Stepwise mutation of a minibinder against chloramphenicol acetyltransferase

The target was chloramphenicol acetyltransferase, with the sequence: MAFTPIDEQTWERREYLEVFRQTAIYLTAEVDITPLYRHTKARGEKLYPALVWCVAAVLNRHAHFRYGRDEAGRIGIWDELHPYYTVPRRDAPDLFAMKVTRFTPDYDAFLSRFREDYARAETCGRLLCDETLPPNVCGISAMPGLAFSAFSFGGDPKPDFTPFVLLGKVHPAGDRTVLPVGGEFAHAVNDGGHISGFFKELEETAAKLFPD

The starting minibinder had the sequence: GIRQVIFRHPYNPANAAAVDRFIERLRERGYRVEAERQGGDLFIRVYMTPDSDLEELLSLSAALR

Folding the sequences together gives this model.
Amino acid sequence: MAFTPIDEQTWERREYLEVFRQTAIYLTAEVDITPLYRHTKARGEKLYPALVWCVAAVLNRHAHFRYGRDEAGRIGIWDELHPYYTVPRRDAPDLFAMKVTRFTPDYDAFLSRFREDYARAETCGRLLCDETLPPNVCGISAMPGLAFSAFSFGGDPKPDFTPFVLLGKVHPAGDRTVLPVGGEFAHAVNDGGHISGFFKELEETAAKLFPD
Amino acid sequence: GIRQVIFRHPYNPANAAAVDRFIERLRERGYRVEAERQGGDLFIRVYMTPDSDLEELLSLSAALR
Repeated sequence: MAFTPIDEQTWERREYLEVFRQTAIYLTAEVDITPLYRHTKARGEKLYPALVWCVAAVLNRHAHFRYGRDEAGRIGIWDELHPYYTVPRRDAPDLFAMKVTRFTPDYDAFLSRFREDYARAETCGRLLCDETLPPNVCGISAMPGLAFSAFSFGGDPKPDFTPFVLLGKVHPAGDRTVLPVGGEFAHAVNDGGHISGFFKELEETAAKLFPD
Repeated sequence: GIRQVIFRHPYNPANAAAVDRFIERLRERGYRVEAERQGGDLFIRVYMTPDSDLEELLSLSAALR
């Protein structure tokens, strides 16, 4: 129902999976978030929920970002992805918790969910705040103290089909406000056009979230 | 701007020649490339400049085997 299996024998990316099953691409770009930053700052609103929403929104627009495996190990496409993000712990400020918030295209509705979920995660007292994690999540983390230029993961396991996104330190660049955004993409399901499109659409989505 | 693109790819005797050729092609196109083995993987770091073409780089990755 929420997952559409593909037929691996006729799947258009079968050859790409055979070659790139264990291949990850890491790309970091500075994303112009000037309109979003100005709006949230002028109103005393939080930037993080808006950024999480924009990332999830871009990923949800395209089937090529929603590949995954079900409980039976079948490759398929999730109908939707929910952001699974990090929250600093109130009880242990040097530690973080992870929380899922169910995605919706309506930002105001998403923000209401996010606020409630974020508050629970701050005080849940452990890393994994969700009793069960749905399989259709996209991972989002933040390093708000670092304007990084690159990142990668080592070790096992290899990346999931779903992109992972890292949000960096917002900083000025001339008249613009930019955000370093890192992405980890599985090459079996994502090519150059998908990846460059993600960063372009993220910028466009952020610019349009709060129209004038 | 984009500073780096990193490819993490398996590296073993069966594919080393193909992977090395991919790196050679990048360098022939003028990319600065550094590669480091870590376990069973090669991390291929491609440095970007203002003149770099991201879509060209990502299209060349199709040759990575």

All structures and all effects on binding were predicted by computation, and none was measured.

When introduced into the starting binder, I2→E and L58→N left predicted binding about the same. In the binder's first strand, I2 had rested against target L27 and A29, whereas glutamate found no lasting partner. In its second helix, L58 had touched target G192 and I195, whereas asparagine met D191 and hydrogen-bonded to the G192 backbone. Binder L54 shifted from target L27 to G192 and I195, perhaps offsetting some lost packing. The starting design remained the template, the running best on which each step was built.

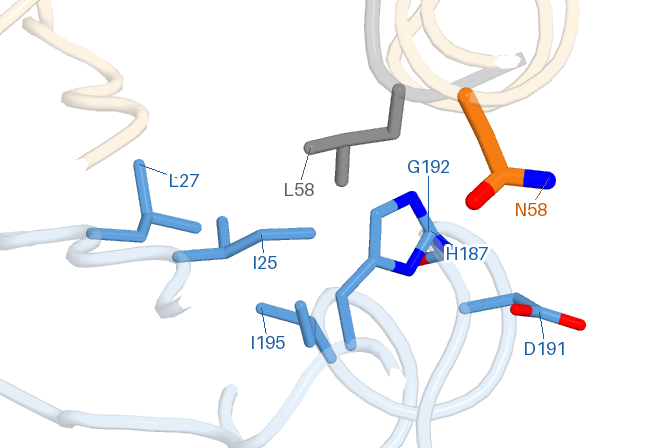
L58→N near target D191, G192 and I195, with the old side chain gray, the new one orange and target residues blue. Dashes in these pictures mark polar contacts in a single prediction; some don't hold up in repeat predictions, and the text doesn't count them.

R3→L, in the first strand, was evaluated next, and the prediction was favorable. Arginine had touched only target S149, while leucine also lay against T28 and E30. Binder residues 3 and 4 both gained backbone hydrogen bonds to target T28, suggesting that leucine helped the binder's strand pair more fully with the target's. This variant became the template.

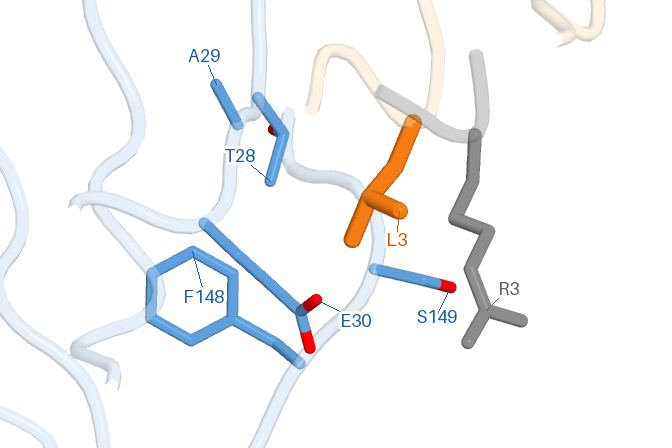
R3→L beside target T28, E30 and S149.

Taking on G1→S and S61→Y brought a predicted improvement in binding. Serine kept the backbone pairing with target E30 and added another hydrogen bond to it. In the second helix, tyrosine replaced a hydrogen bond to target H187 with packing across T23, I25 and H187, a patch too broad for serine to cover. Either mutation could have supplied the gain, and both were carried forward.

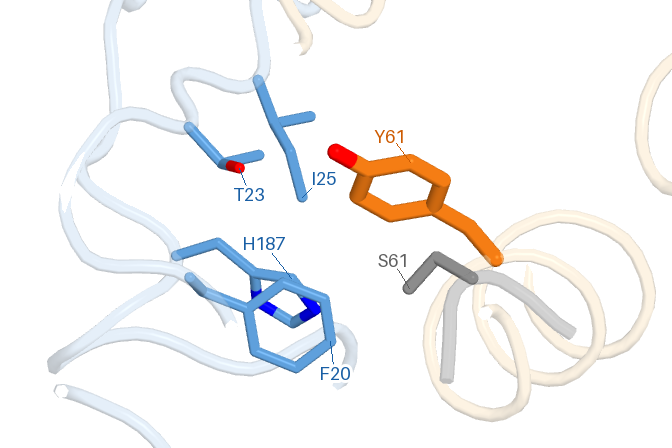
S61→Y beside target T23, I25 and H187.

Introduced together, Q4→S and D41→F had no appreciable effect on modelled binding. Serine preserved the pairing with target T28 and bonded to the S149 backbone, but gave up glutamine's contact with A150. In the third strand, where D41 had no stable partner, phenylalanine reached target Q22 and P157. Meanwhile binder R8 traded target F153 and G154 for A24 and P157, so gains and losses may have cancelled. The template was unchanged.

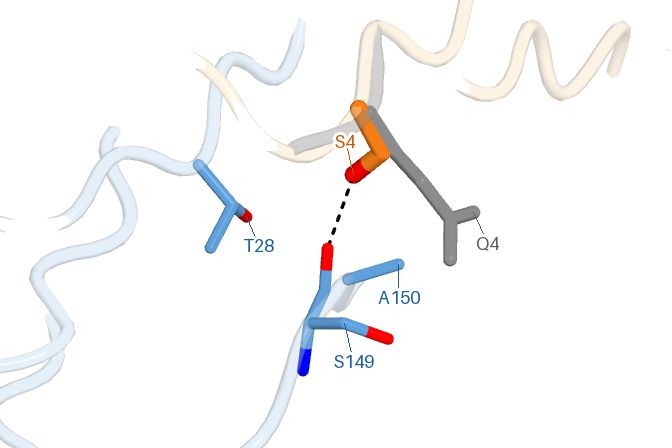
Q4→S beside target T28, S149 and A150.

The pair I6→F and F43→L was assessed, and the prediction was strongly unfavorable. Binder I6 had lain against target Y26 and S152, and F43, in the third strand, against S152 and F153. The variant could not be placed reliably on the target, so its contacts offered no explanation. Enlarging one side chain while shrinking the other may have spoiled their shared fit around target S152. Neither mutation was kept.

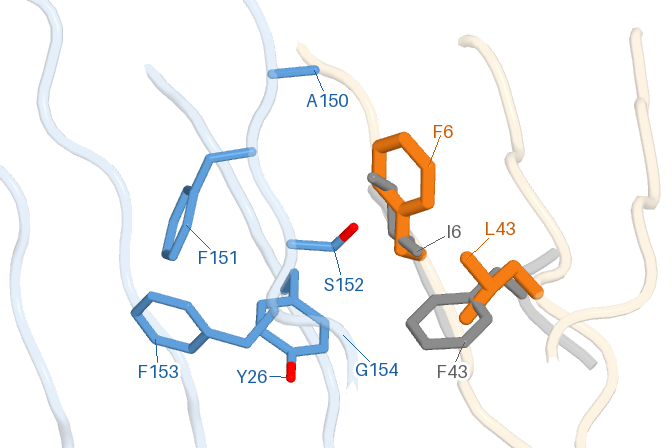
I6→F and F43→L near target Y26, S152 and F153.

With I6→L alone, the expected result was a large loss of binding. Leucine retained both the backbone hydrogen bonding and the packing with target Y26, but no longer touched S152. Because the two side chains are isomers, shape was the likely cause: isoleucine branches next to the backbone, which favors a strand and may have directed it toward both target residues. The template kept I6.

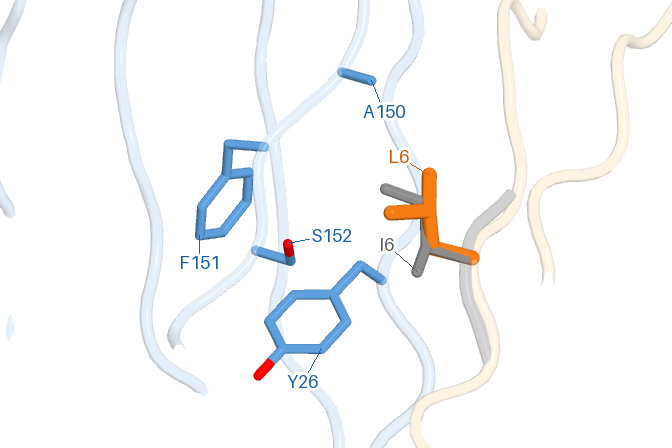
I6→L beside target Y26 and S152.

When Q4→S was introduced with L58→F, predicted binding improved. Phenylalanine kept leucine's contacts with target I25 and G192 and extended to L27, covering more nonpolar surface. Serine again bonded to the backbone of target S149, and binder R45 gained a hydrogen bond to that residue. Since Q4→S had earlier been part of a neutral pair, the ring was a plausible source of the gain, although neither mutation was tested alone. Both entered the template.

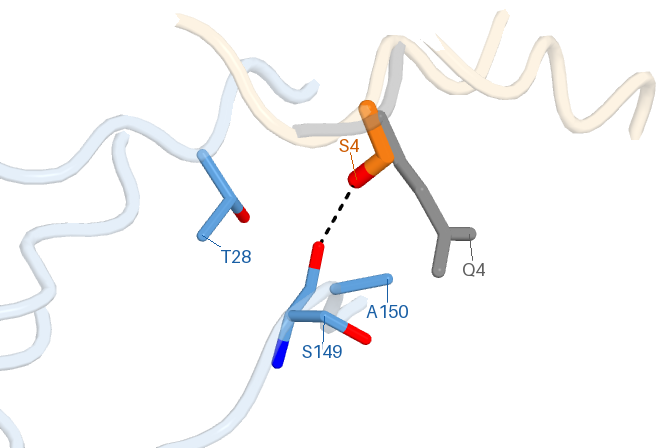
Q4→S with target T28, S149 and A150.

I2→S and S4→A were evaluated together, and the computed effect was strongly unfavorable. Where I2 had packed against target L27, serine only grazed the target strand, and binder V5 lost L27 as well. Alanine kept the pairing with target T28 and touched A150, but the hydrogen bonds to S149 disappeared. Uncovering L27 may have contributed, yet a similar loss had been tolerated in the first step, so it was not a full explanation. Both mutations were discarded.

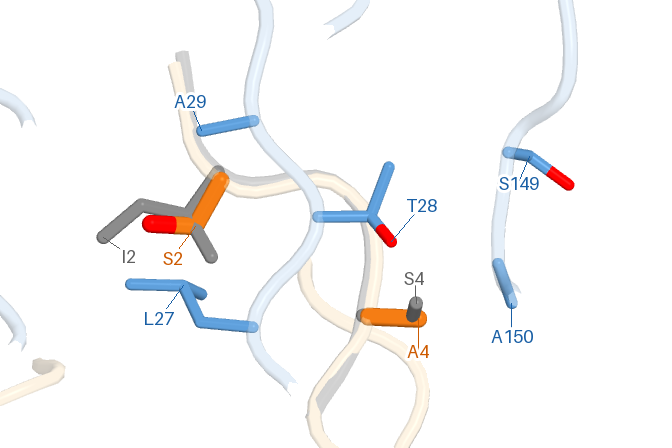
I2→S and S4→A near target L27, T28 and S149.

On taking S1→K, the binder showed essentially no change in predicted binding. The backbone pairing with target E30 survived, while serine's additional hydrogen bond was lost, as was that between binder R45 and target S149. Lysine formed no salt bridge with E30 despite its opposite charge, perhaps because a long side chain at the terminus stayed mobile. Serine was retained.

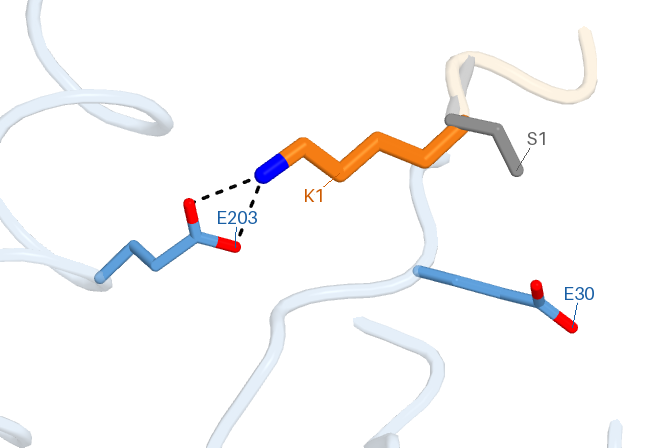
S1→K near target E30 and E203.

Placed in the template, R8→Y and P10→R severely impaired modelled binding. Binder R8 had donated hydrogen bonds to the backbone of target F153 and G155, a role suited to its guanidinium group. Tyrosine held on to target A24 but released that loop. The new R10 kept contact with target Q22 and formed a salt bridge with D156, while binder Y61 lost target T23 and I25. The added charge pair apparently could not repay these losses, and the variant was dropped.

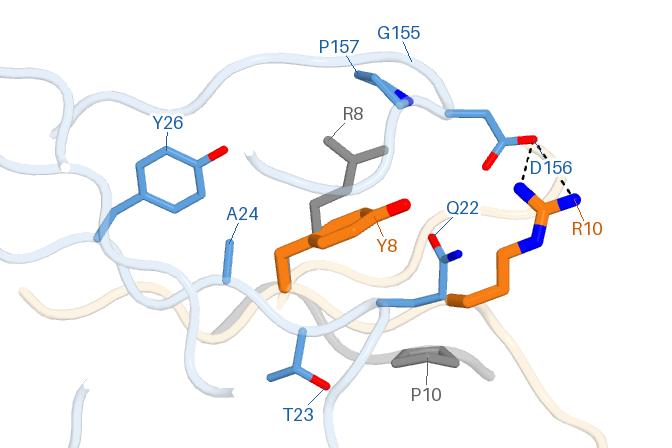
R8→Y and P10→R near target Q22, A24, G155 and D156.

The next step tested L3→Y with Y61→L, and the prediction was unfavorable. Tyrosine at position 3 kept leucine's contacts, added target A29 and hydrogen-bonded to E30, although binder S1 lost its extra bond to E30. Leucine at position 61 touched only target H187, relinquishing T23 and I25. The reduced coverage there seemed the likelier cause, though the two effects were not separated. The template stood.

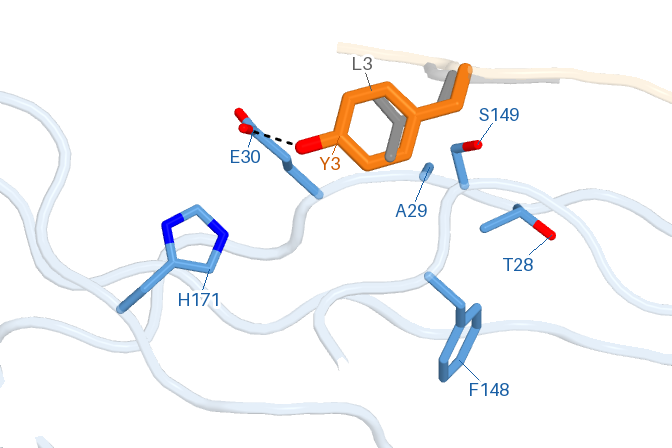
L3→Y beside target T28, A29, E30 and S149.

Giving the binder L3→Q and Y61→T resulted in a predicted loss of binding. Glutamine reproduced the contacts of L3, but threonine scarcely reached target F20 and H187 and made none of the ring's contacts with T23 and I25. Binder F58 also came away from target L27. This again suggested a need for a large side chain at position 61, and neither mutation was adopted.

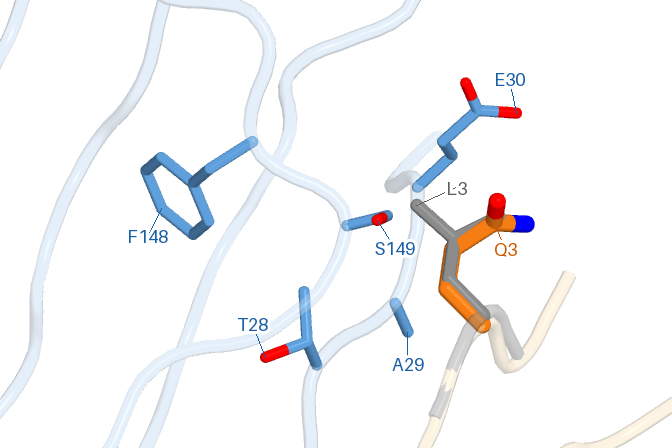
L3→Q beside target T28, E30 and S149.

When S4→A and R45→K were introduced, computed binding stayed about level. Alanine maintained the backbone pairing with target T28, but both positions lost their hydrogen bonds to S149, and lysine, in the third strand, only brushed A150. These polar contacts therefore appeared dispensable, possibly because water could replace them. The result also pointed toward I2→S as the more damaging member of the earlier pair containing S4→A. The template was left as it was.

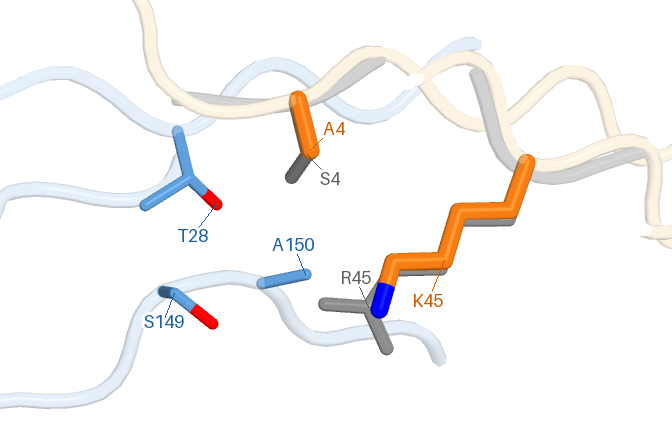
S4→A and R45→K near target T28, S149 and A150.

V5→R was examined alone, and the prediction was strongly unfavorable. Valine, in the middle of the first strand, had rested on target L27. No dependable arrangement of the complex emerged with arginine, so its contacts were unknown. A long, charged side chain probably could not be accommodated on this nonpolar part of the target, and valine stayed.

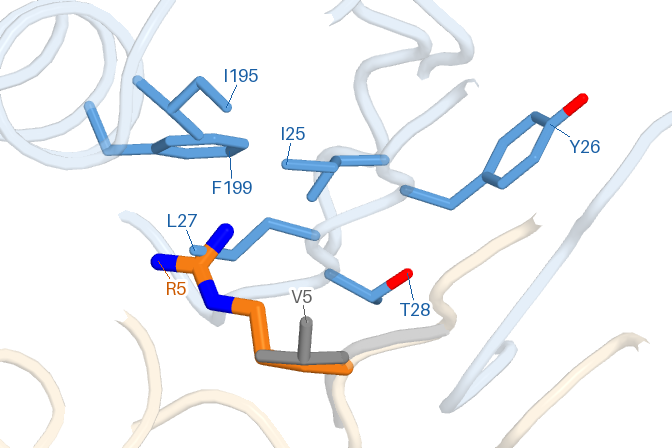
V5→R, laid onto the template's pose, near target I25, L27, I195 and F199.

With R8→Y and Q38→I, the expected outcome was a large drop in binding. Tyrosine lay against target Q22, A24, D156 and P157, but again lacked arginine's hydrogen bonds to F153 and G155. Binder Q38, in the second strand, had only skimmed target G154 and G155, and isoleucine made no persistent contact. Position 8 was thus the more probable cause, with extra packing a poor substitute for bonds to the loop. The pair was rejected.

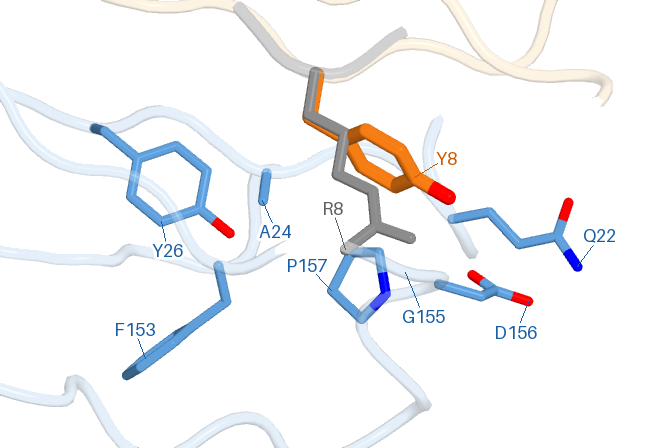
R8→Y among target Q22, A24, D156 and P157.

Introducing S1→L made no real difference to predicted binding. Like lysine before it, leucine kept the backbone pairing with target E30 and lost serine's additional hydrogen bond. Position 1 seemed to contribute mainly through its main chain, and the template retained serine.

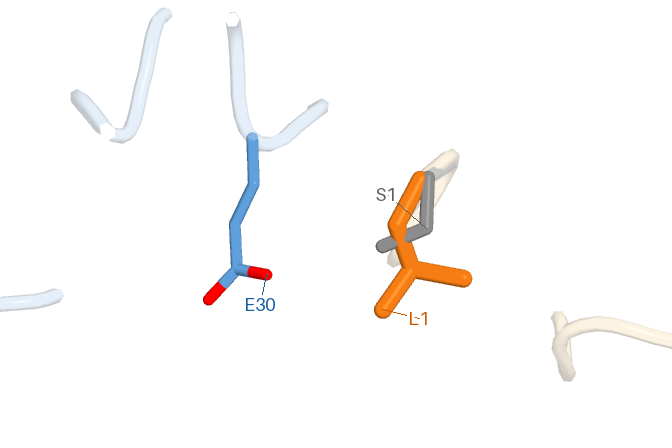
S1→L beside target E30.

F7→Y and Y61→L were assessed jointly, and the modelled effect was unfavorable. Tyrosine at position 7 sat against target I25 as phenylalanine had. Leucine at position 61 reached target I25 and H187 this time, but not T23, which instead formed a hydrogen bond with binder H9. Every replacement of Y61 had lost that position's packing on T23 and fared worse, although always alongside another mutation. Neither change was carried forward.

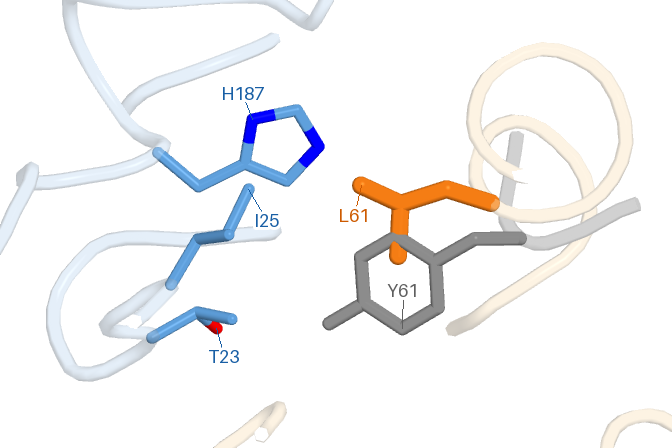
Y61→L beside target T23, I25 and H187.

Taking on I2→E and R8→H led to a steep predicted loss of binding. The mutations removed the isoleucine that covered target L27 and the arginine that bonded to F153 and G155. The complex was too uncertain for new contacts to be read. Histidine was plausibly too short to reach the loop, and I2→E had been tolerated in the first step, but on a different template, so either mutation could have contributed. The variant was set aside.

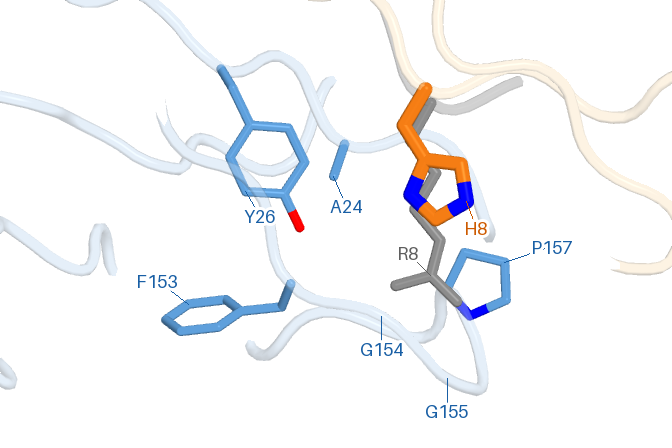
R8→H near target A24, F153, G154 and G155.

The best design overall carried G1→S, R3→L, Q4→S, L58→F and S61→Y. It was predicted to bind far better than the starting binder, with a confidently modelled interface, and had the sequence: SILSVIFRHPYNPANAAAVDRFIERLRERGYRVEAERQGGDLFIRVYMTPDSDLEELFSLYAALR

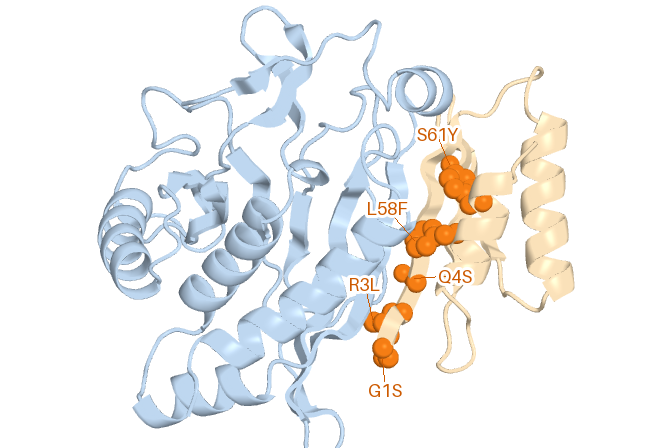
The whole final complex, with the target pale blue, the binder pale orange and side chains that differ from the start as orange spheres.

Taken together, the predictions favored a binder whose first strand paired, backbone to backbone, with target A24, Y26, T28 and E30. Along that strand, single mutations gave the clearest evidence: leucine over arginine at position 3, the small nonpolar valine at position 5 against target L27, and isoleucine at position 6 against Y26 and S152. Paired mutations supported arginine at position 8, bonding to the backbone of target F153 and G155, and less firmly a hydrophobic residue at position 2. On the binder's second helix, aromatic rings appeared preferable, with F58 over target I25, L27 and G192, and Y61 over T23, I25 and H187.

Binder positions 1, 4 and 45 appeared tolerant of the substitutions tried, while the roles of F7 and F43 were never isolated. The predictions argued against arginine at position 5, even a conservative change of shape at position 6, tyrosine or histidine in place of R8, and a smaller side chain at position 61.